A tyrosine on the target's surface lies where two helices of a 63-residue minibinder come together, with a lysine and several nonpolar side chains nearby. The target is an HNH nuclease domain-containing protein from Corynebacterium, possibly just one domain of it. All structures and binding effects described here are computed, not measured.

Target sequence: MLHVIMGPPAAGKSTFVREHAQHGDIIVDLDHLANVLAGKPMGNHEHTGDVLAVAKAARQAAIDTALTREVTVWLIHTNPSGKQRAEYTKHGAEFHTIDPGKKTVMARCKQERPYGSAIAAAKWYDERKAKPKKNARERGYTHHAHDVPRKRLLLAMRDGEPCWWCGLPMHKDKRRNWDGQALAADHSNAHGARNGEQPDRLLHSRCNSQRQDGRYDARRPALTGKHPSESLAPQAGAQALRRGEQDGDAAAFVWK

Starting binder sequence: SGFNFLYGSDDPERRAEARRMVEELQEIDERYGDEISFDEFYEVALDFYRQFKAKFGDDDDDD

Here is the predicted structure of the unmutated complex.
């Protein structure tokens, strides 16, 4: 009998197997195999790519061999591919999903796991959504959907990073920005908004307004040396002085 | 384990980007972690996943 135990990182899959497996059952767990191969303790959740490659080969050999025997097998597999699910199904697998909820999983990842586990958990939940809402007439824009990308980009940003448009530092504190305004979400693809794509970066608010449809990208202040407070129209030499005032500023290394 | 998505590829550029993303998420949590909810932490992690997927494509996860 093959049991396939699915669920995001930190869901409690190992605990579920320990509570249900009996003497003589075979437990196949990629994290455990990786730890044994690397000489790491059982509670370790951080693995190198080389150790993972060897552990995956060991996992496959363990599965293939165990299925030739009259034993119960507990396979811990976070998110098997469609091809892998079909293979397990051919062997009569029973699938179990262990999911204590997104809030609990993210809390455990933040508090108890390597940060890569949080990214993997987010992947797991995103792939299990029934579908993203699609409204062809509305083009997919809602106030909430647009606000969420901007908030995520703000949280992810390293304060003081250069604006793609002007080259000057971007700050989460709007008073420190050259335009005195909160940062705006932008599409690196100039047609991204019309194509229903999510914003993927931040610009200063006025820089975002100057960019418009991207027709001036090759003449943006970061490339011409002009300060973004000035016109995009060419002006002889004056803007080069302003570009240098913000670059390499030692004060830009002061984090809040 | 969820690490195969991030580190299981032999592509050095993909591995380097995975390291940068994890380090950036760590820095956000160290700086702002006490000020953000678990839902906001999820949204940050999801944004990193989506950026990574957009750059390198979806590999069939075989964890």
């Amino acid at each position: 009998m093959l049991h396939v135990i699915m669920g995001p990182p930190a869901a409690g899959k190992s605990t579920f197997v320990r509570e249900h497996a009996q003497h003589g059952d075979i437990i196949v767990d990629l994290d455990h195999l990786a730890n044994v191969l690397a000489g790491k303790p059982m509670g370790n959740h951080e693995h190198t790519g080389d150790v993972l490659a060897v552990a995956k080969a060991a996992r496959q050999a363990a599965i293939d061999t165990a299925l030739t025997r009259e034993v119960t097998v507990w396979l811990i597999h976070t998110n098997p591919s469609g091809k892998q699910r079909a293979e397990y199904t051919k062997h009569g697998a029973e699938f179990h999903t262990i999911d204590p909820g997104k809030k609990t999983v993210m809390a455990r990842c933040k508090q108890e796991r390597p940060y890569g586990s949080a990214i993997a958990a987010a992947k797991w939940y995103d792939e299990r959504k029934a579908k993203p809402k699609k409204n062809a007439r509305e083009r997919g824009y809602t106030h909430h959907a647009h606000d969420v990308p901007r908030k995520r980009l703000l949280l992810a940003m390293r304060d003081g990073e250069p604006c793609w448009w002007c080259g000057l530092p971007m700050h989460k504190d709007k008073r420190r920005n050259w335009d005195g305004q909160a940062l705006a979400a932008d599409h690196s693809n100039a047609h991204g908004a019309r194509n229903g794509e999510q914003p993927d970066r931040l610009l200063h608010s006025r820089c975002n307004s100057q960019r418009q449809d991207g027709r001036y990208d090759a003449r943006r202040p970061a490339l011409t040396g002009k300060h973004p407070s000035e016109s995009l129209a060419p002006q002889a030499g004056a803007q080069a002085l302003r570009r240098g005032e913000q670059d390499g500023d030692a004060a830009a290394f002061v984090w809040k | 384990s969820g690490f195969n998505f991030l580190y299981g590829s032999d592509d050095p550029e993909r591995r380097a980007e995975a390291r940068r993303m994890v380090e950036e998420l760590q820095e956000i949590d160290e700086r702002y972690g006490d000020e953000i909810s678990f839902d906001e932490f999820y949204e940050v992690a999801l944004d990193f996943y989506r950026q990574f997927k957009a750059k390198f494509g979806d590999d069939d996860d075989d964890d």

Each mutant carries two substitutions in the binder and is compared with the reference, the best design up to that point.

What follows from F38→V and D62→Y? F38, in the binder's third helix, rests on target K103, A107 and K110, while the backbone of D62, in the tail, hydrogen-bonds to target R59, H77 and Q84. Predicted binding is improved, and this mutant becomes the reference. The binder repositions, with V38 against target K103, M106 and A107 and Y62 only grazing N79 and K123. A compact valine may sit more comfortably against that target helix, but neither substitution is tested alone.

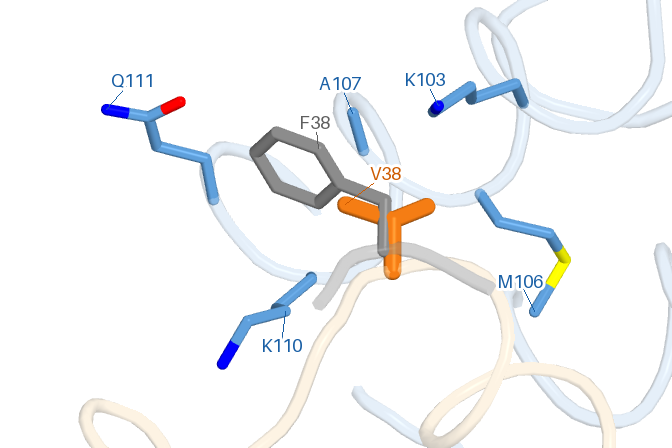
F38→V beside target K103, M106, A107 and K110, with the old side chain gray, the new one orange and target residues blue. Dashes in these pictures mark polar contacts in a single prediction; the text goes by what most predictions agree on, which may be fewer bonds.

How does the binder respond to S1→Y and F41→D? The N-terminal S1 touches target D31 and T78, and F41, in the third helix, lies among target M106, K110, Y115 and A118. Predicted affinity is far lower. The pose moves, Y1 still touches target D31, and D41 makes only a salt bridge to K110. An ion pair is probably poor compensation for a ring that filled a largely nonpolar hollow.

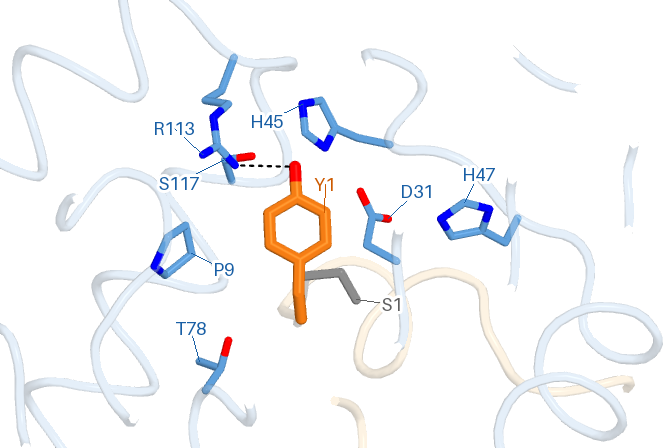
S1→Y near target D31, H45 and T78.

Take I36→L with Y42→V: what happens? Loop residue I36 has no lasting target contact, whereas Y42, in the third helix, lies against target K102, M106 and A122. The result is a large predicted loss. In a shifted pose, L36 brushes target K110, and V42 keeps K102 and M106 but misses A122. Valine may be too short to span this surface, and it is also less inclined to form a helix.

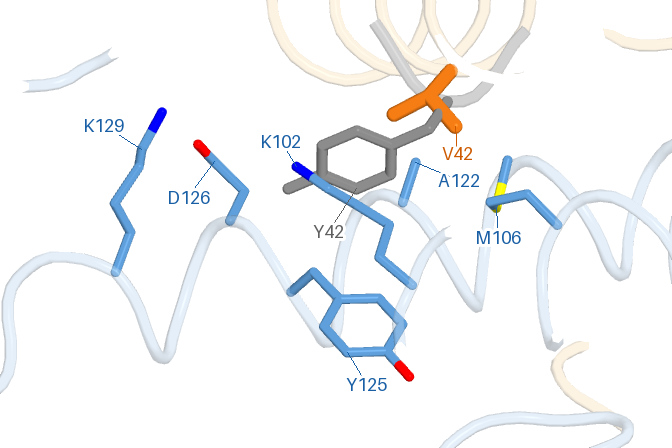
Y42→V with target K102, M106 and A122.

What about F5→H and Q26→Y? F5, in the first helix, covers target I119, A120 and K123, and Q26, in the second, leans on target Y115. Predicted binding is reduced. The binder resettles with H5 against target L52, while Y26 retains the Y115 contact. The smaller, more polar histidine plausibly suits the I119 patch less well, though Y26 could share the blame.

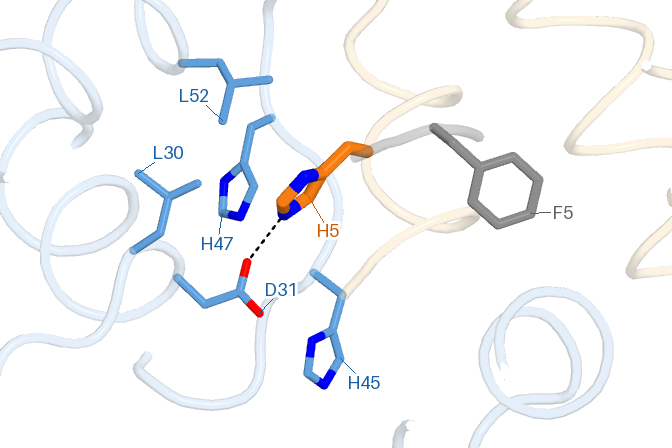
F5→H near target L30, H47 and L52, with the old binder overlaid on the new pose.

Do L6→F and E24→D make a difference? L6, in the first helix, touches target G116, and E24, in the second, forms a salt bridge with target R152. Predicted affinity stays about level, so the reference stands. With the pose altered, F6 meets target I119, and the shorter D24 has no regular partner. Either the salt bridge is worth little or the new nonpolar contact offsets its loss.

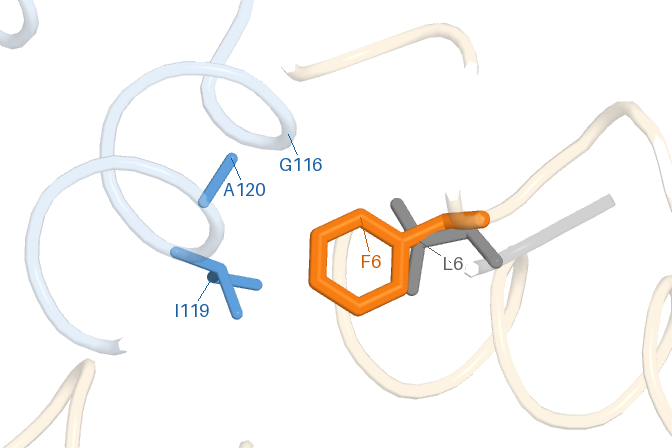
L6→F beside target G116, I119 and A120.

Where do E43→S and D61→E lead? E43, in the third helix, just reaches target V148, and tail residue D61 pairs with target K56. Predicted binding is essentially unchanged, and neither is kept. S43 and E61 both lack consistent target contacts. An exposed salt bridge from a flexible tail may add little, since water competes for both charges.

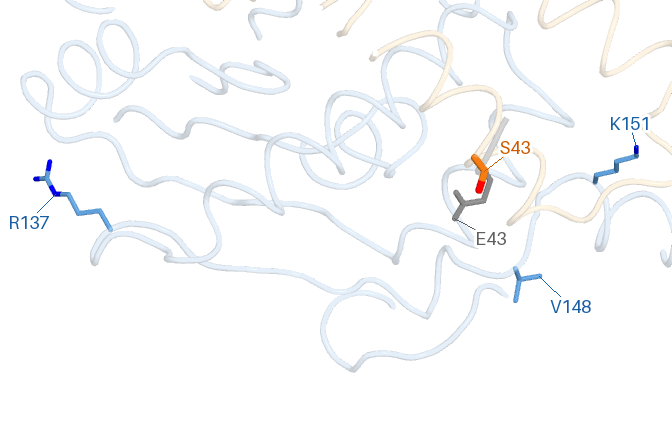
E43→S near target R137, V148 and K151.

How do V22→I and F41→N fare? V22, in the second helix, sits against target Y115, which F41 also touches along with M106, K110 and A118. This mutant is markedly inferior by the computed score. I22 contacts target Y115 and G116, while N41 offers only a hydrogen bond to Y115. Asparagine is neutral, so the likely problem it shares with aspartate is the loss of a large nonpolar surface.

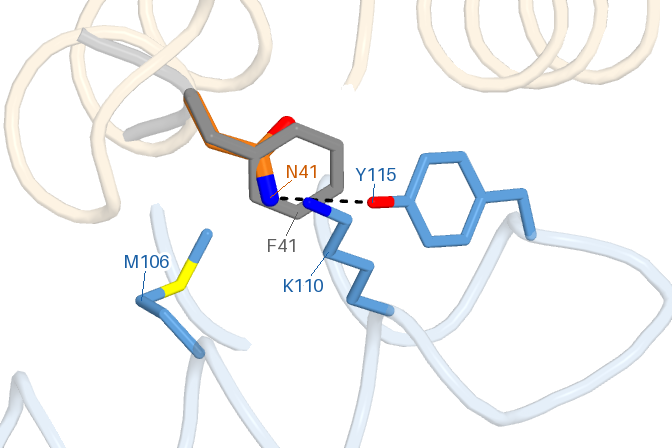
F41→N among target M106, K110 and Y115, with the old binder overlaid on the new pose.

What comes of Y32→F and D63→E? Y32, late in the second helix, rests on target L155, and the terminal D63 binds target R59 by a salt bridge and T78 through its backbone. There is no clear predicted gain or loss, and the reference remains. The pose shifts, leaving F32 in faint contact with target A233. E63 pairs with target K123 and makes backbone hydrogen bonds to R59 and H77, suggesting that the tail can trade partners cheaply.

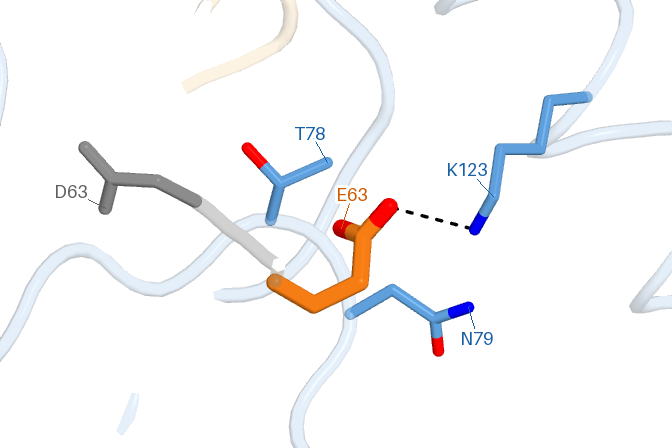
D63→E near target T78, N79 and K123, with the old binder overlaid on the new pose.

What is the effect of V44→F and A45→F, neighbors in the third helix? V44 makes no persistent target contact, and A45 touches target I119. Predicted affinity is lower. F44 reaches target R152 and F45 meets Y115, A118 and I119, but binder L6, M21 and V22 lose their contacts with that same target helix. The added bulk probably wedges the surfaces apart, so new local contacts need not mean a better fit.

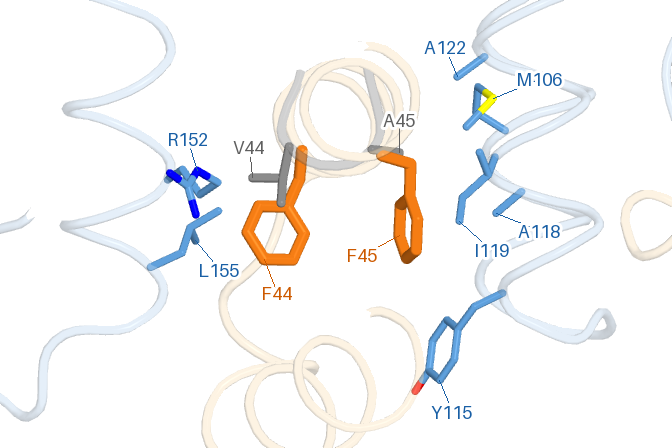
V44→F and A45→F with target Y115, A118, I119 and R152.

Suppose the substitutions are D29→N and Y62→D: what then? D29, in the second helix, forms a salt bridge with target K110 and a hydrogen bond with Y115, while Y62 skims target N79 and K123. Predicted binding hardly moves, and the pair is set aside. N29 hydrogen-bonds to both former partners, so a neutral polar group may suffice. D62 touches target N79 and P80 and bonds to H77 through its backbone. Restoring this aspartate at no evident cost hints that V38 mattered more in the first mutant, though N29 clouds the comparison.

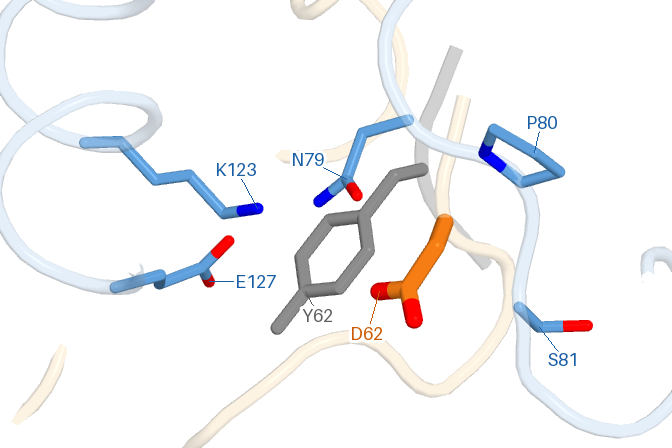
Y62→D beside target N79, P80 and K123.

How does V38→L combined with F41→Y compare? V38 contacts target K103, M106 and A107, and F41 occupies its hollow beside target Y115. The two designs are about equal by the computed score, so the reference holds. L38 touches only target A107, while Y41 keeps M106, K110 and A118. Tyrosine preserves the aromatic ring, which likely explains why it is tolerated where aspartate and asparagine appear not to be.

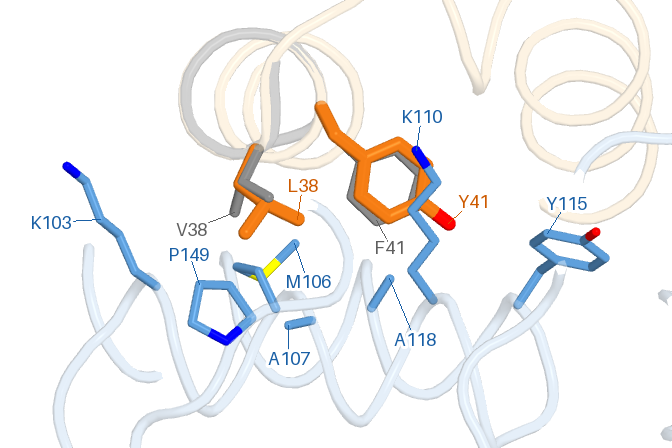
V38→L and F41→Y with target M106, A107, K110 and A118, with the old binder overlaid on the new pose.

What do N4→S and Y7→F do in the first helix? N4 hydrogen-bonds to target K56, and Y7 lightly touches target H47 and G49. They bring a predicted gain, and both pass into the new reference. S4 only brushes target L30, L52 and K56, and F7 brushes G49 and L52, so their own contacts do not explain the result. Binder S1 gains contacts with target H45 and S117, and L6 with I119, so the N-terminal segment may settle better as a whole.

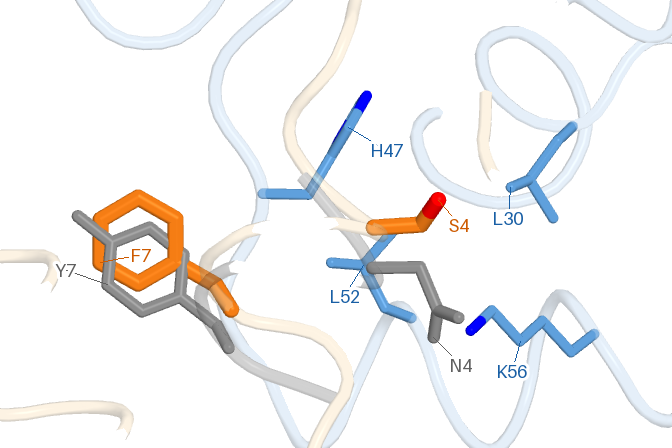
N4→S and Y7→F near target L30, H47, L52 and K56.

What happens with L25→F and Y32→M in the second helix? L25 lies on target Y115 and I119, while Y32 lies on target L155 and hydrogen-bonds to the backbone of M157. Predicted affinity is much the same, and neither is carried forward. F25 adds target A118, and M32 keeps L155 without the hydrogen bond. Binder D29 and G33 each lose a contact with target K110, so gains and losses may cancel.

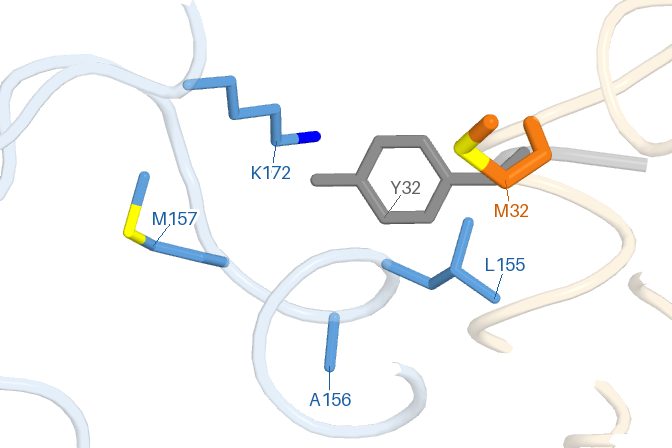
Y32→M beside target L155, A156 and M157.

How do F5→G and L6→V play out? In this reference, F5 rests on target K123, and L6 on target G116 and I119. Predicted binding is reduced. G5 scarcely reaches target A120, V6 moves onto I119, A120 and K123, and binder S1 loses its hydrogen bonds to target D31 and S117. Glycine removes the ring and tends to loosen helices, which may unsettle the segment, although valine could contribute.

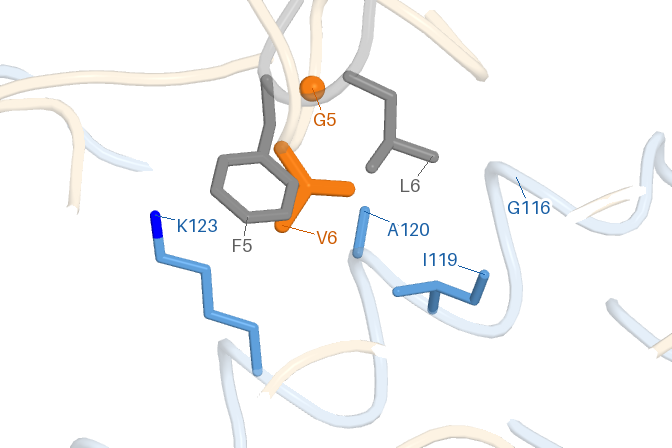
F5→G and L6→V with target G116, I119, A120 and K123, with the old binder overlaid on the new pose.

What results from F41→E and E43→V? F41 again contacts target M106, K110, Y115 and A118, and E43 now forms a salt bridge with target K151. Predicted affinity is lower, and the reference is retained. E41 lies against target K110 and pairs with it but gives up the other partners, while V43 only grazes K151. The missing ring is again the likelier cause, though the broken K151 bridge may add to it.

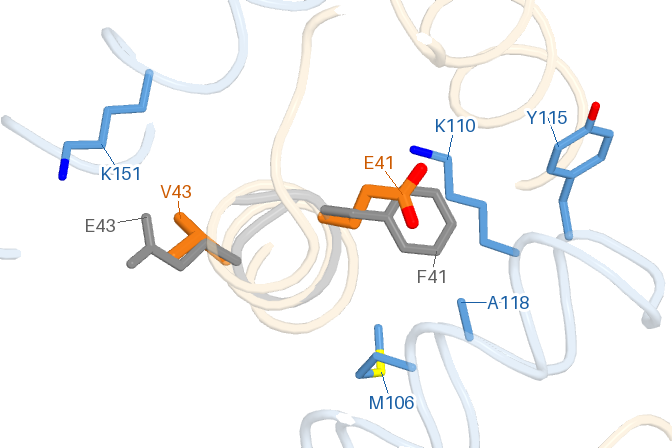
F41→E and E43→V with target M106, K110, Y115, A118 and K151.

The best design overall carries N4→S, Y7→F, F38→V and D62→Y. It is superior to the starting binder by the computed score, and its interface is modelled with confidence.

Final binder sequence: SGFSFLFGSDDPERRAEARRMVEELQEIDERYGDEISVDEFYEVALDFYRQFKAKFGDDDDYD

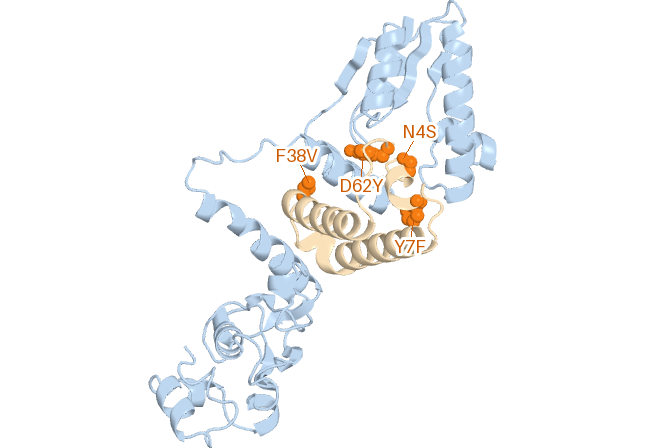
The final complex, with the target pale blue, the binder pale orange and side chains that differ from the start as orange spheres.

The predictions favor a binder that covers the target surface formed by M106, K110, Y115, A118, I119 and A122. Because substitutions come in pairs, preferences at single positions remain inferences. The clearest is for an aromatic ring at binder position 41, either phenylalanine or tyrosine. Around it, the models favor tyrosine at 42, a small residue at 45, a compact nonpolar one at 38, and leucine or phenylalanine at 25. Position 29 suits a polar group that can bond to target K110 and Y115. In the first helix, they favor phenylalanine at 5, a sizable nonpolar residue at 6, and S4 together with F7.

The acidic tail and outlying salt bridges appear more forgiving. Predicted losses accompany aspartate, asparagine or glutamate at 41, valine at 42, histidine or glycine at 5, and paired phenylalanines at 44 and 45, so these are the changes to avoid.